Engineer: The target is a YdhG-like domain-containing protein from Actinomycetota, possibly just one domain of it. Our minibinder faces a site made of strands and loops.

Target: MDGPTEDAVTDLFAPYTPAVRDLAVRTRALVRSLIPDATEEIDTNPPLLGYTYRPGTYKGLILAIMPRKAYLNVIFSKGVELLELDSVGLLEGTGRLARHVKVREPEQLDRPELRTLITAAAARTPRAD

Starting binder: MMEIEMKPGEKKDVKIKYDGKEYLVHINLYEDGIVALFIENKFIDLVDFSKFTVKNGYKVIEDALIIYEEEQ

A model of the two together, with the target as the first chain:
Amino acid sequence: MDGPTEDAVTDLFAPYTPAVRDLAVRTRALVRSLIPDATEEIDTNPPLLGYTYRPGTYKGLILAIMPRKAYLNVIFSKGVELLELDSVGLLEGTGRLARHVKVREPEQLDRPELRTLITAAAARTPRAD
Amino acid sequence: MMEIEMKPGEKKDVKIKYDGKEYLVHINLYEDGIVALFIENKFIDLVDFSKFTVKNGYKVIEDALIIYEEEQ
């Protein structure tokens, strides 16, 4: 399973504040614990750490972590399909396909509702084989 | 200006003037026909490429800019 080096992931988040970098490490750890079979894929313009069962495709894309100045966006590529599971309203956005969750504080990563969304996103995403 | 042609897997950056301001738009086309749109490094939307092509691309970008401005 091909994925980026640890240095490449570190470099992706390096231009951001220490708080955002810490959130990135924690969020990455959470996602990897919940969907260990997903491949990580880096995009640098704009910066994204994607989680996918089929690199380069929307079909295989589960979610992506996108750093911002003061927070992270966890972008659910098929987030419209997850709205029925979002009992507490974590999903934001008005797009046709995607929704996102803003992670501003480490404590947000302990919410079972977020774990539910991540797990459901992976379960609904077709695997490559 | 809004004549955007792309091949699967291609990424394009364009500068767009809208209402007197200039915006950097990232357009990322997945191999299977979905476009991710970013304005000033903010993720905006995922849209079907068939609705994004030459004539529809201008409309899609304009709609995305309206969303971007409303969320500022």
């Amino acid at each position: 399973m091909d994925g980026p080096t640890e240095d490449a992931v570190t470099d992706l988040f390096a231009p951001y504040t220490p708080a955002v970098r810490d959130l990135a490490v924690r969020t990455r750890a959470l996602v990897r614990s919940l969907i260990p079979d997903a491949t990580e894929e880096i995009d640098t313009n704009p910066p994204l750490l994607g989680y996918t069962y089929r690199p380069g495709t929307y079909k295989g894309l589960i979610l992506a972590i996108m750093p911002r100045k003061a927070y992270l966006n966890v972008i659910f590529s098929k987030g419209v399909e997850l709205l029925e599971l979002d009992s507490v309203g974590l999903l934001e956005g008005t797009g046709r396909l995607a929704r996102h969750v803003k992670v501003r504080e480490p404590e947000q990563l302990d919410r079972p509702e977020l774990r539910t969304l991540i797990t459901a996103a992976a379960a609904r995403t077709p695997r490559a084989d | 200006m809004m004549e955007i042609e792309m091949k699967p897997g291609e990424k394009k950056d364009v500068k767009i003037k809208y209402d007197g301001k200039e915006y950097l738009v990232h357009i990322n086309l997945y191999e299977d026909g979905i476009v991710a749109l970013f304005i000033e490094n903010k993720f905006i939307d995922l849209v079907d490429f068939s609705k994004f092509t030459v004539k529809n691309g201008y409309k899609v970008i304009e709609d995305a800019l309206i969303i971007y401005e409303e969320e500022q």

Analyst: The site includes the target's hydrophobic L48, Y58, L61, M66, I75 and L97, and its charged D43, R68 and R96. All structures and outcomes here are computed, not measured.

Engineer: Binder Y30 rests against target T57, Y58 and L61, while binder V54 has no lasting contact. Suppose Y30F and V54K are present. Is this a poorer binder?

Analyst: No, a better one in the prediction, and it becomes the parent sequence. F30 keeps the same neighbors, so the hydroxyl seems dispensable, though either mutation could supply the gain.

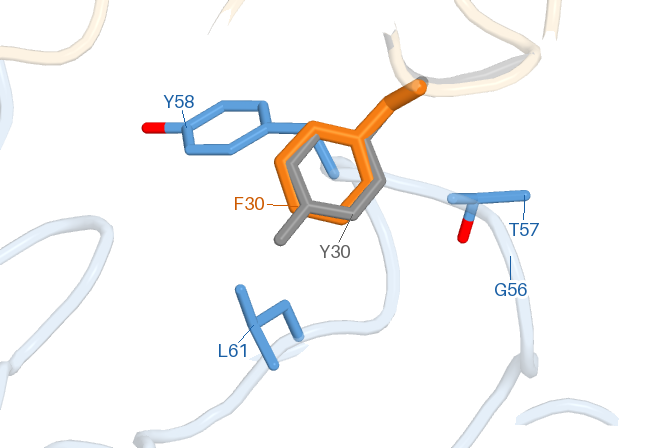
Y30F beside target T57, Y58 and L61, with the old side chain gray, the new one orange and target residues blue. These views use one predicted model apiece and draw its polar contacts as dashes; the text counts only contacts that most of the models share.

Engineer: Binder K11 forms a salt bridge with target D43, and binder F38 covers target P46, L48 and M66. Does the K11E, F38Y design hold on as well?

Analyst: No, its predicted hold is far weaker. The binder shifts, and although Y38 adds target N45, the bridge disappears. Glutamate probably suits that acidic partner poorly.

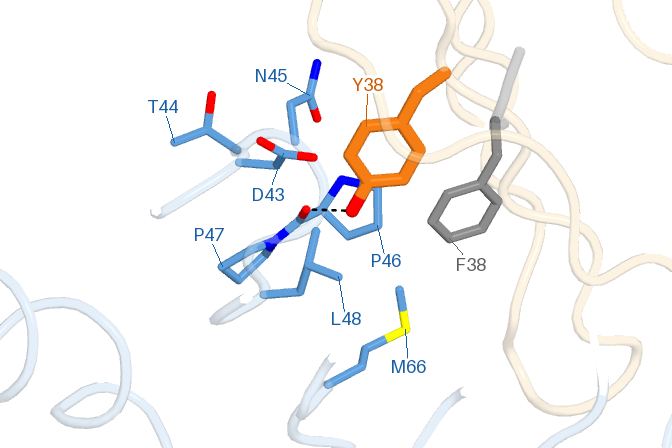
F38Y near target P46, L48 and M66, with the old binder overlaid on the new pose.

Engineer: Binder H26 touches target N45 and P46, and binder E40 grazes target R68. Do H26R and E40F give the target a stronger partner?

Analyst: No, a weaker one is predicted. R26 loses the proline, F40 finds no steady partner, and binder D13 loses its hydrogen bond to target N45. Arginine may be too long here.

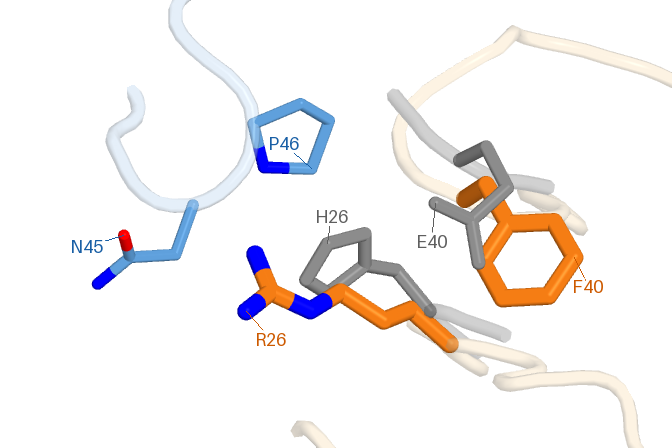
H26R and E40F with target N45 and P46.

Engineer: Suppose we have H26K, I34E, F38I and N41D. Binder H26, F38 and N41 meet at target P46, and binder I34 touches target Y58. Is binding poorer?

Analyst: Yes, far poorer as modelled, with no reliable placement. Burying a charge and removing an aromatic ring could both contribute.

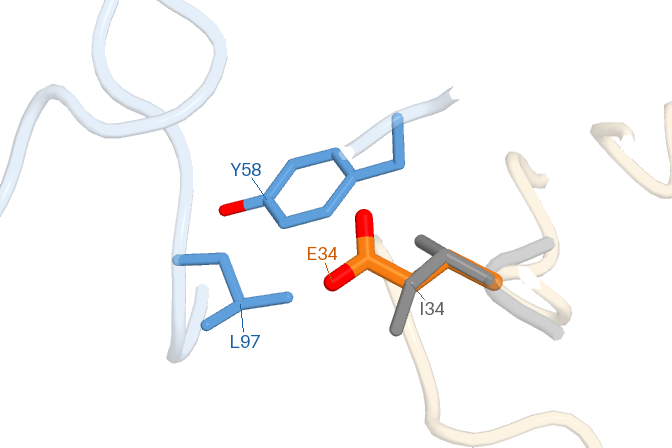
I34E overlaid on the earlier pose, beside target Y58 and L97.

Engineer: Binder E31 pairs backbone to backbone with target G56. With E31D, plus I34E at the target Y58 contact, is the hold as good?

Analyst: No, it is predicted to weaken. The binder sits differently, bridging D31 to target K69 and E34 to target R68 and K102. The new charge may favor basic partners over the hydrophobic patch.

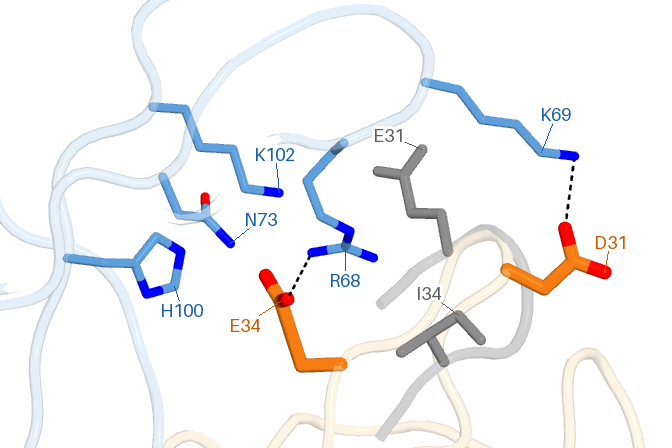
I34E and E31D near target R68, K69 and K102, with the old binder overlaid on the new pose.

Engineer: Binder D32 hydrogen-bonds to the backbone of target Y58 and K59, while binder N41 and K42 contact target R68. Do D32E, N41D and K42R make a stronger partner?

Analyst: No, a far weaker one, computationally. E32 loses its contacts, and binder E31 releases target G56, suggesting that the extra length disrupts this loop. D41 gains a salt bridge to target R68, but R42 brings positive charge near target R68 and K102.

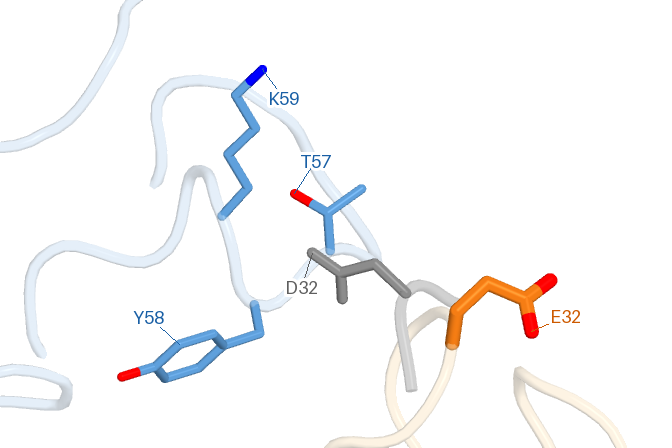
D32E beside target T57, Y58 and K59.

Engineer: Suppose F30L, F43V, L46A and I67L come together. On the target, our F30 reaches L61, our F43 meets I75 and A98, our L46 meets Y58, S77, L97 and A98, and our I67 skims T94. Is the binder poorer?

Analyst: Yes, predicted binding falls. L30 loses target L61 and A46 loses target S77 and A98, though V43 keeps its partners. Smaller side chains probably fill the surface less well.

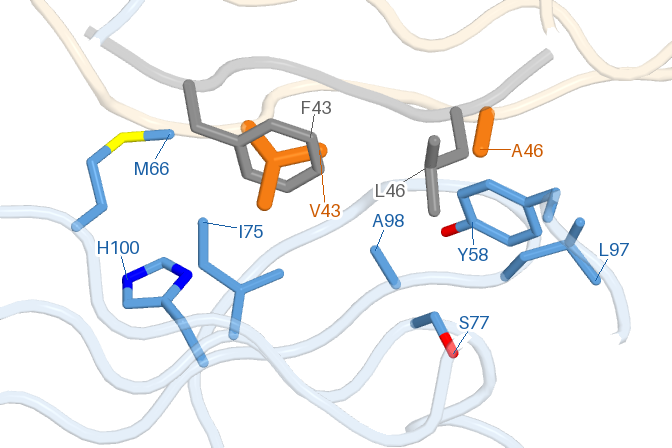
L46A and F43V among target Y58, I75, L97 and A98.

Engineer: Binder F30 and D32 lie against target T57 and Y58, and binder F38 against target L48. Does the F30N, D32N, F38S design hold on as well?

Analyst: No, less well in the model. The binder slides, N30 and N32 hydrogen-bond to target D43, and S38 loses contact. The new polar bonds apparently cannot replace the rings.

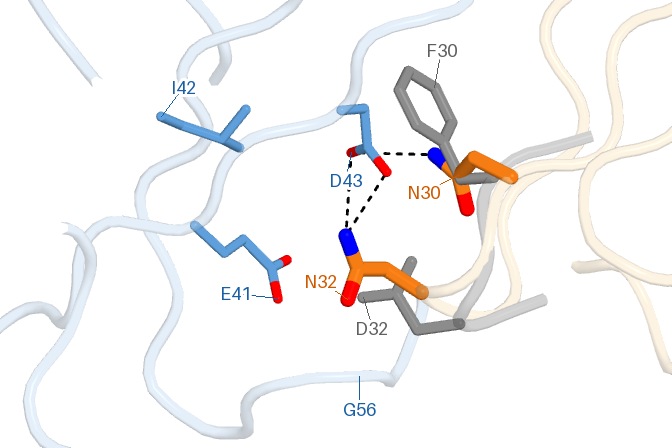
D32N and F30N near target E41, D43 and G56, with the old binder overlaid on the new pose.

Engineer: Binder F38 spans target P46, L48 and M66, and binder N41's backbone bonds to target R68. Do F38M and N41D offer a stronger partner?

Analyst: No, the prediction is weaker. D41 forms a salt bridge with target R68, but M38 retains only target P46. A flexible chain likely covers this patch less well than a ring.

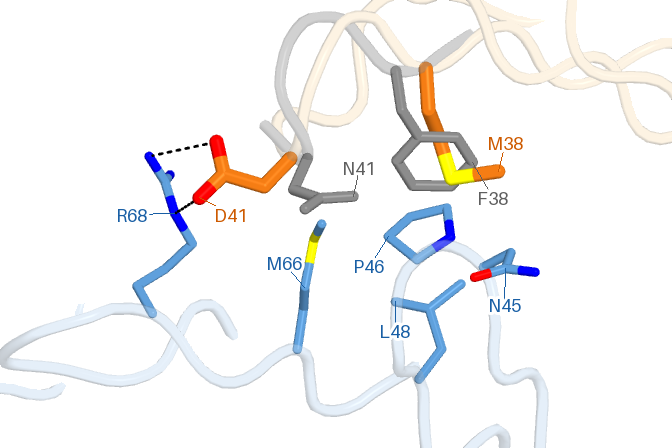
F38M and N41D with target P46, L48, M66 and R68.

Engineer: Suppose the mutations are K15Y, F30H, E31D and A36G. Only F30 and E31 make steady contact, around target G56 to L61. Is this a poorer binder?

Analyst: Yes, it is expected to be. D31 preserves the backbone bond, but H30 misses target L61. Histidine's polarity, or glycine loosening a strand, could be responsible.

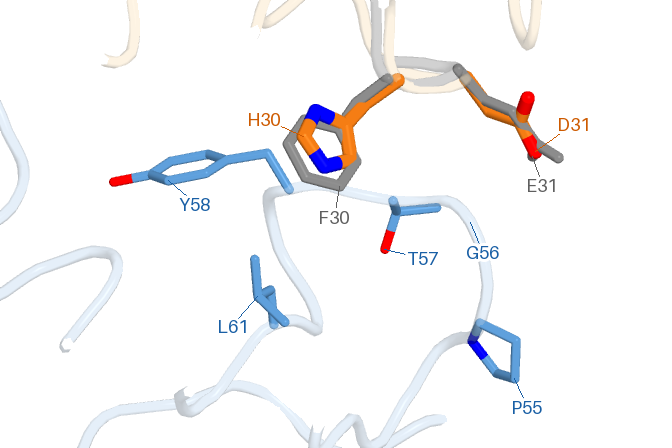
F30H and E31D beside target G56, Y58 and L61.

Engineer: Binder F30, I34 and L46 surround target Y58, while binder D45 brushes target G95 and R96. With F30L, I34V, D45Q and L46E, is the hold maintained?

Analyst: No, it is predicted to be far weaker, and the binder's position is uncertain. Trimming the hydrophobic cluster while charging it is a plausible cause.

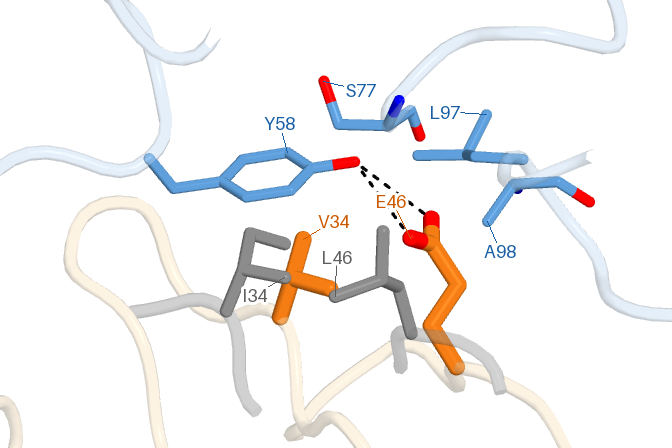
L46E and I34V with target Y58, S77, L97 and A98.

Engineer: Y18F, L29A and V35I change strand residues without lasting target contacts. Does the target get a stronger partner?

Analyst: Yes, a stronger one is predicted, and this becomes the parent sequence. The new residues stay off the target, but binder N28 gains a hydrogen bond to target N45's backbone, and binder D48 a salt bridge to target R96. Internal repacking may adjust the binding face.

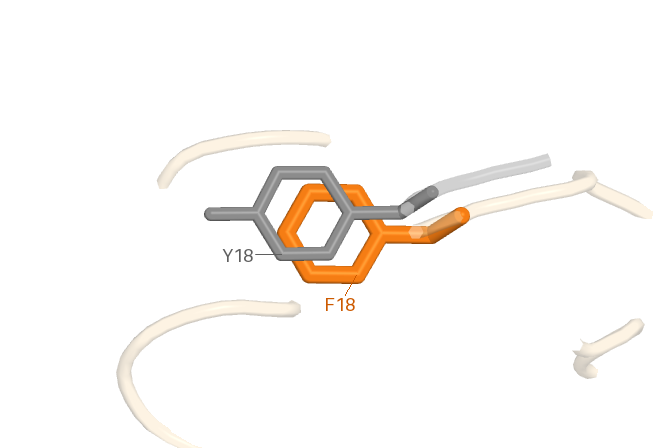
Y18F, with no target residue close enough to draw.

Engineer: Suppose F18Y, F30Y, A36G and E40R are present. Binder F18 and A36 lack steady contacts, while our F30 meets target Y58 and our E40 grazes target R68. Is binding poorer?

Analyst: Yes, far poorer in the prediction. Contacts at these positions are unchanged and do not explain the drop.

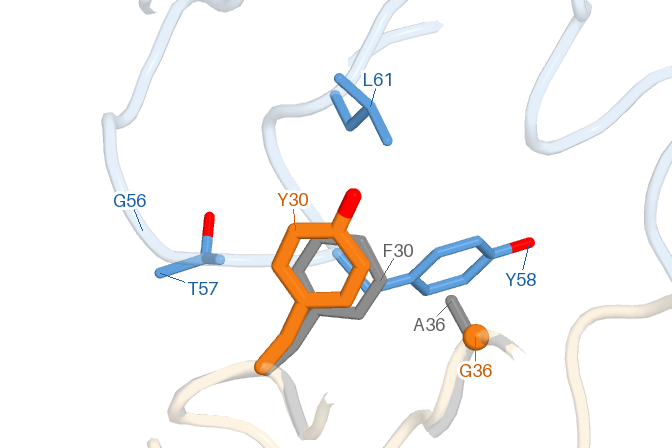
F30Y and A36G with target T57, Y58 and L61.

Engineer: Binder E31 meets target G56, binder F38 and N41 touch target P46, and binder D48 pairs with target R96. Does the E31H, F38M, N41E, D48K design hold on as well?

Analyst: No, its modelled hold is weaker. The binder shifts, M38 misses target L48, and K48 loses the salt bridge, which binder D45 takes over. Reduced hydrophobic coverage may again matter.

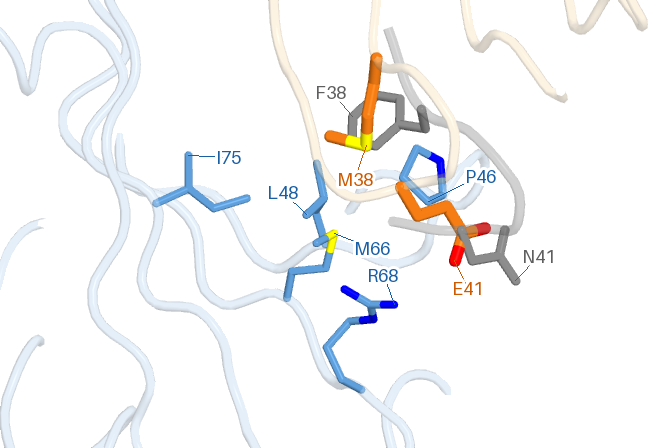
F38M and N41E near target P46, L48, M66 and R68.

Engineer: Binder F30 lies against target T57, Y58 and L61, and binder D48 bridges to target R96. Do F30I and D48E make a stronger partner?

Analyst: No, a far weaker one is predicted, without a dependable arrangement. Branched isoleucine may fit badly where a flat ring sits, though D48E could contribute.

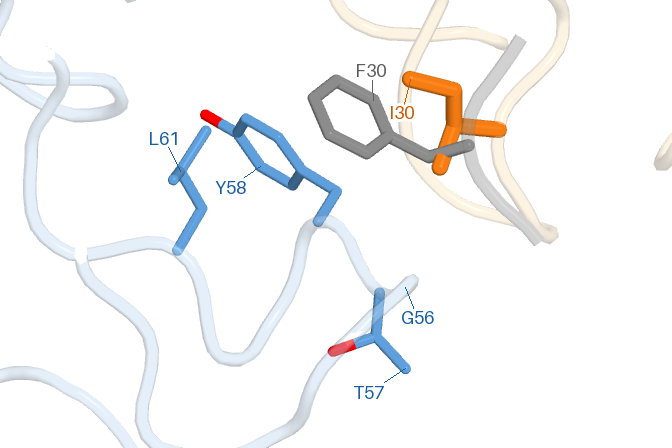
F30I beside target T57, Y58 and L61.

Engineer: Suppose we have H26N, V47I, F49E and G57S. Only H26 steadily touches the target, at N45 and P46. Is the binder poorer?

Analyst: No, it is predicted to be better, and it becomes the parent sequence. N26 retains only target P46 and the others add no contacts, so the interface does not explain the gain.

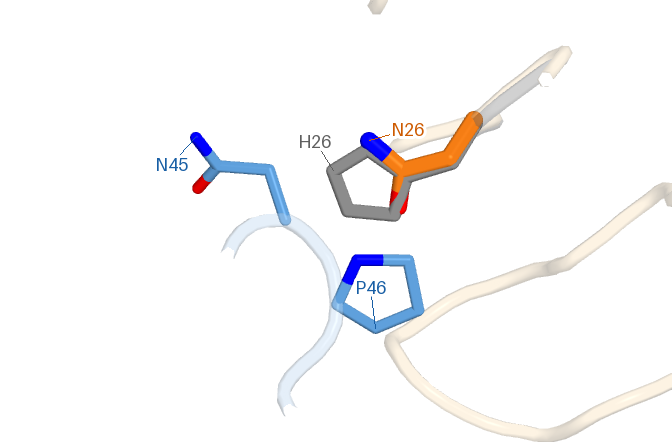
H26N beside target N45 and P46.

Engineer: Binder N26 touches target P46, our F30 reaches target L61, our K51 sits near the like-charged target R96, and our K54 lacks a partner. With N26R, F30M, K51E and K54V, is the hold as good?

Analyst: No, the computed hold is far weaker. E51 gains a salt bridge to target R96, but R26 trades target P46 for N45, and M30 loses target L61. Lost packing may outweigh the charge pairing.

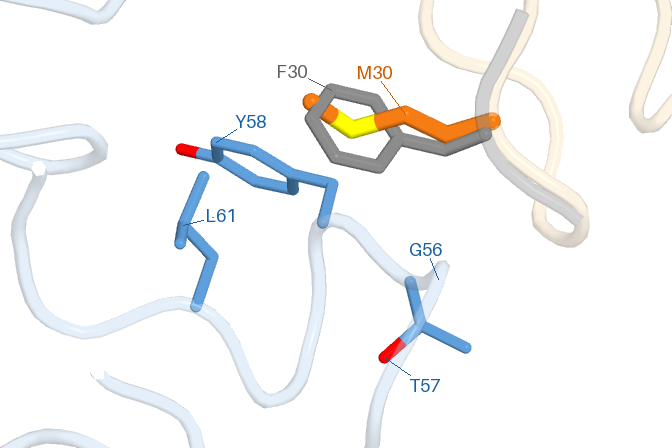
F30M beside target T57, Y58 and L61.

Engineer: Binder I34 touches target Y58 and L97, our K42 leans on target R68, and our F43 covers target I75 and A98. Do I34T, K42E and F43E give a stronger partner?

Analyst: No, a far weaker one is expected. T34 loses target L97, while E42 and E43 only skim their partners. Polar replacements probably suit the hydrophobic patches poorly.

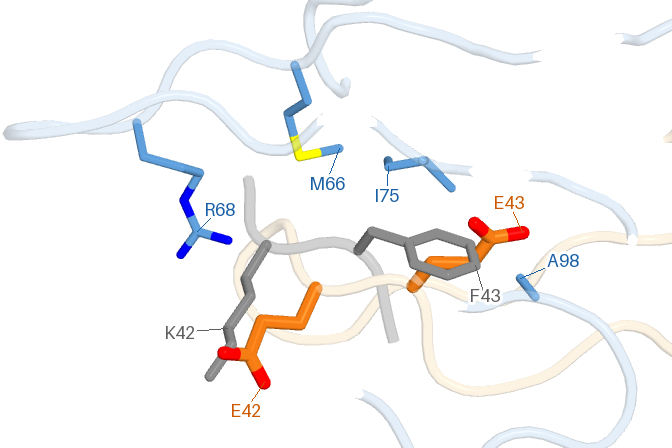
F43E and K42E with target R68, I75 and A98.

Engineer: Which design is best overall?

Analyst: The one carrying Y18F, H26N, L29A, Y30F, V35I, V47I, F49E, V54K and G57S. It is predicted to bind far better than the start, with a confidently modelled interface.

Final binder: MMEIEMKPGEKKDVKIKFDGKEYLVNINAFEDGIIALFIENKFIDLIDESKFTKKNSYKVIEDALIIYEEEQ

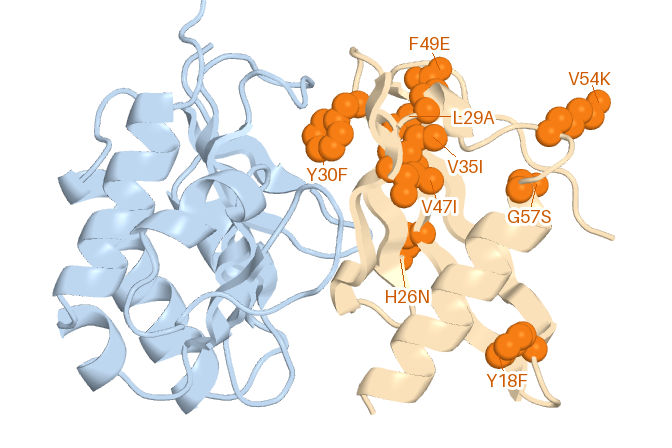
The final complex, with the target pale blue, the binder pale orange and side chains that differ from the start as orange spheres.

Engineer: What does this target want from a binder?

Analyst: The predictions favor a broad hydrophobic face: binder F30 against target Y58 and L61, binder F38 over target P46, L48 and M66, and binder F43 on target I75 and A98. The binder's aliphatic I34 and L46 fill in around target Y58 and L97.

At the rim, they favor binder K11 opposite target D43, a compact residue at binder position 26 against target P46, and the short binder D32 bonding to the target's backbone.

They disfavor shrinking or charging the hydrophobic face, even when salt bridges appear in exchange. Because the mutations come in groups, each position's preference remains an inference.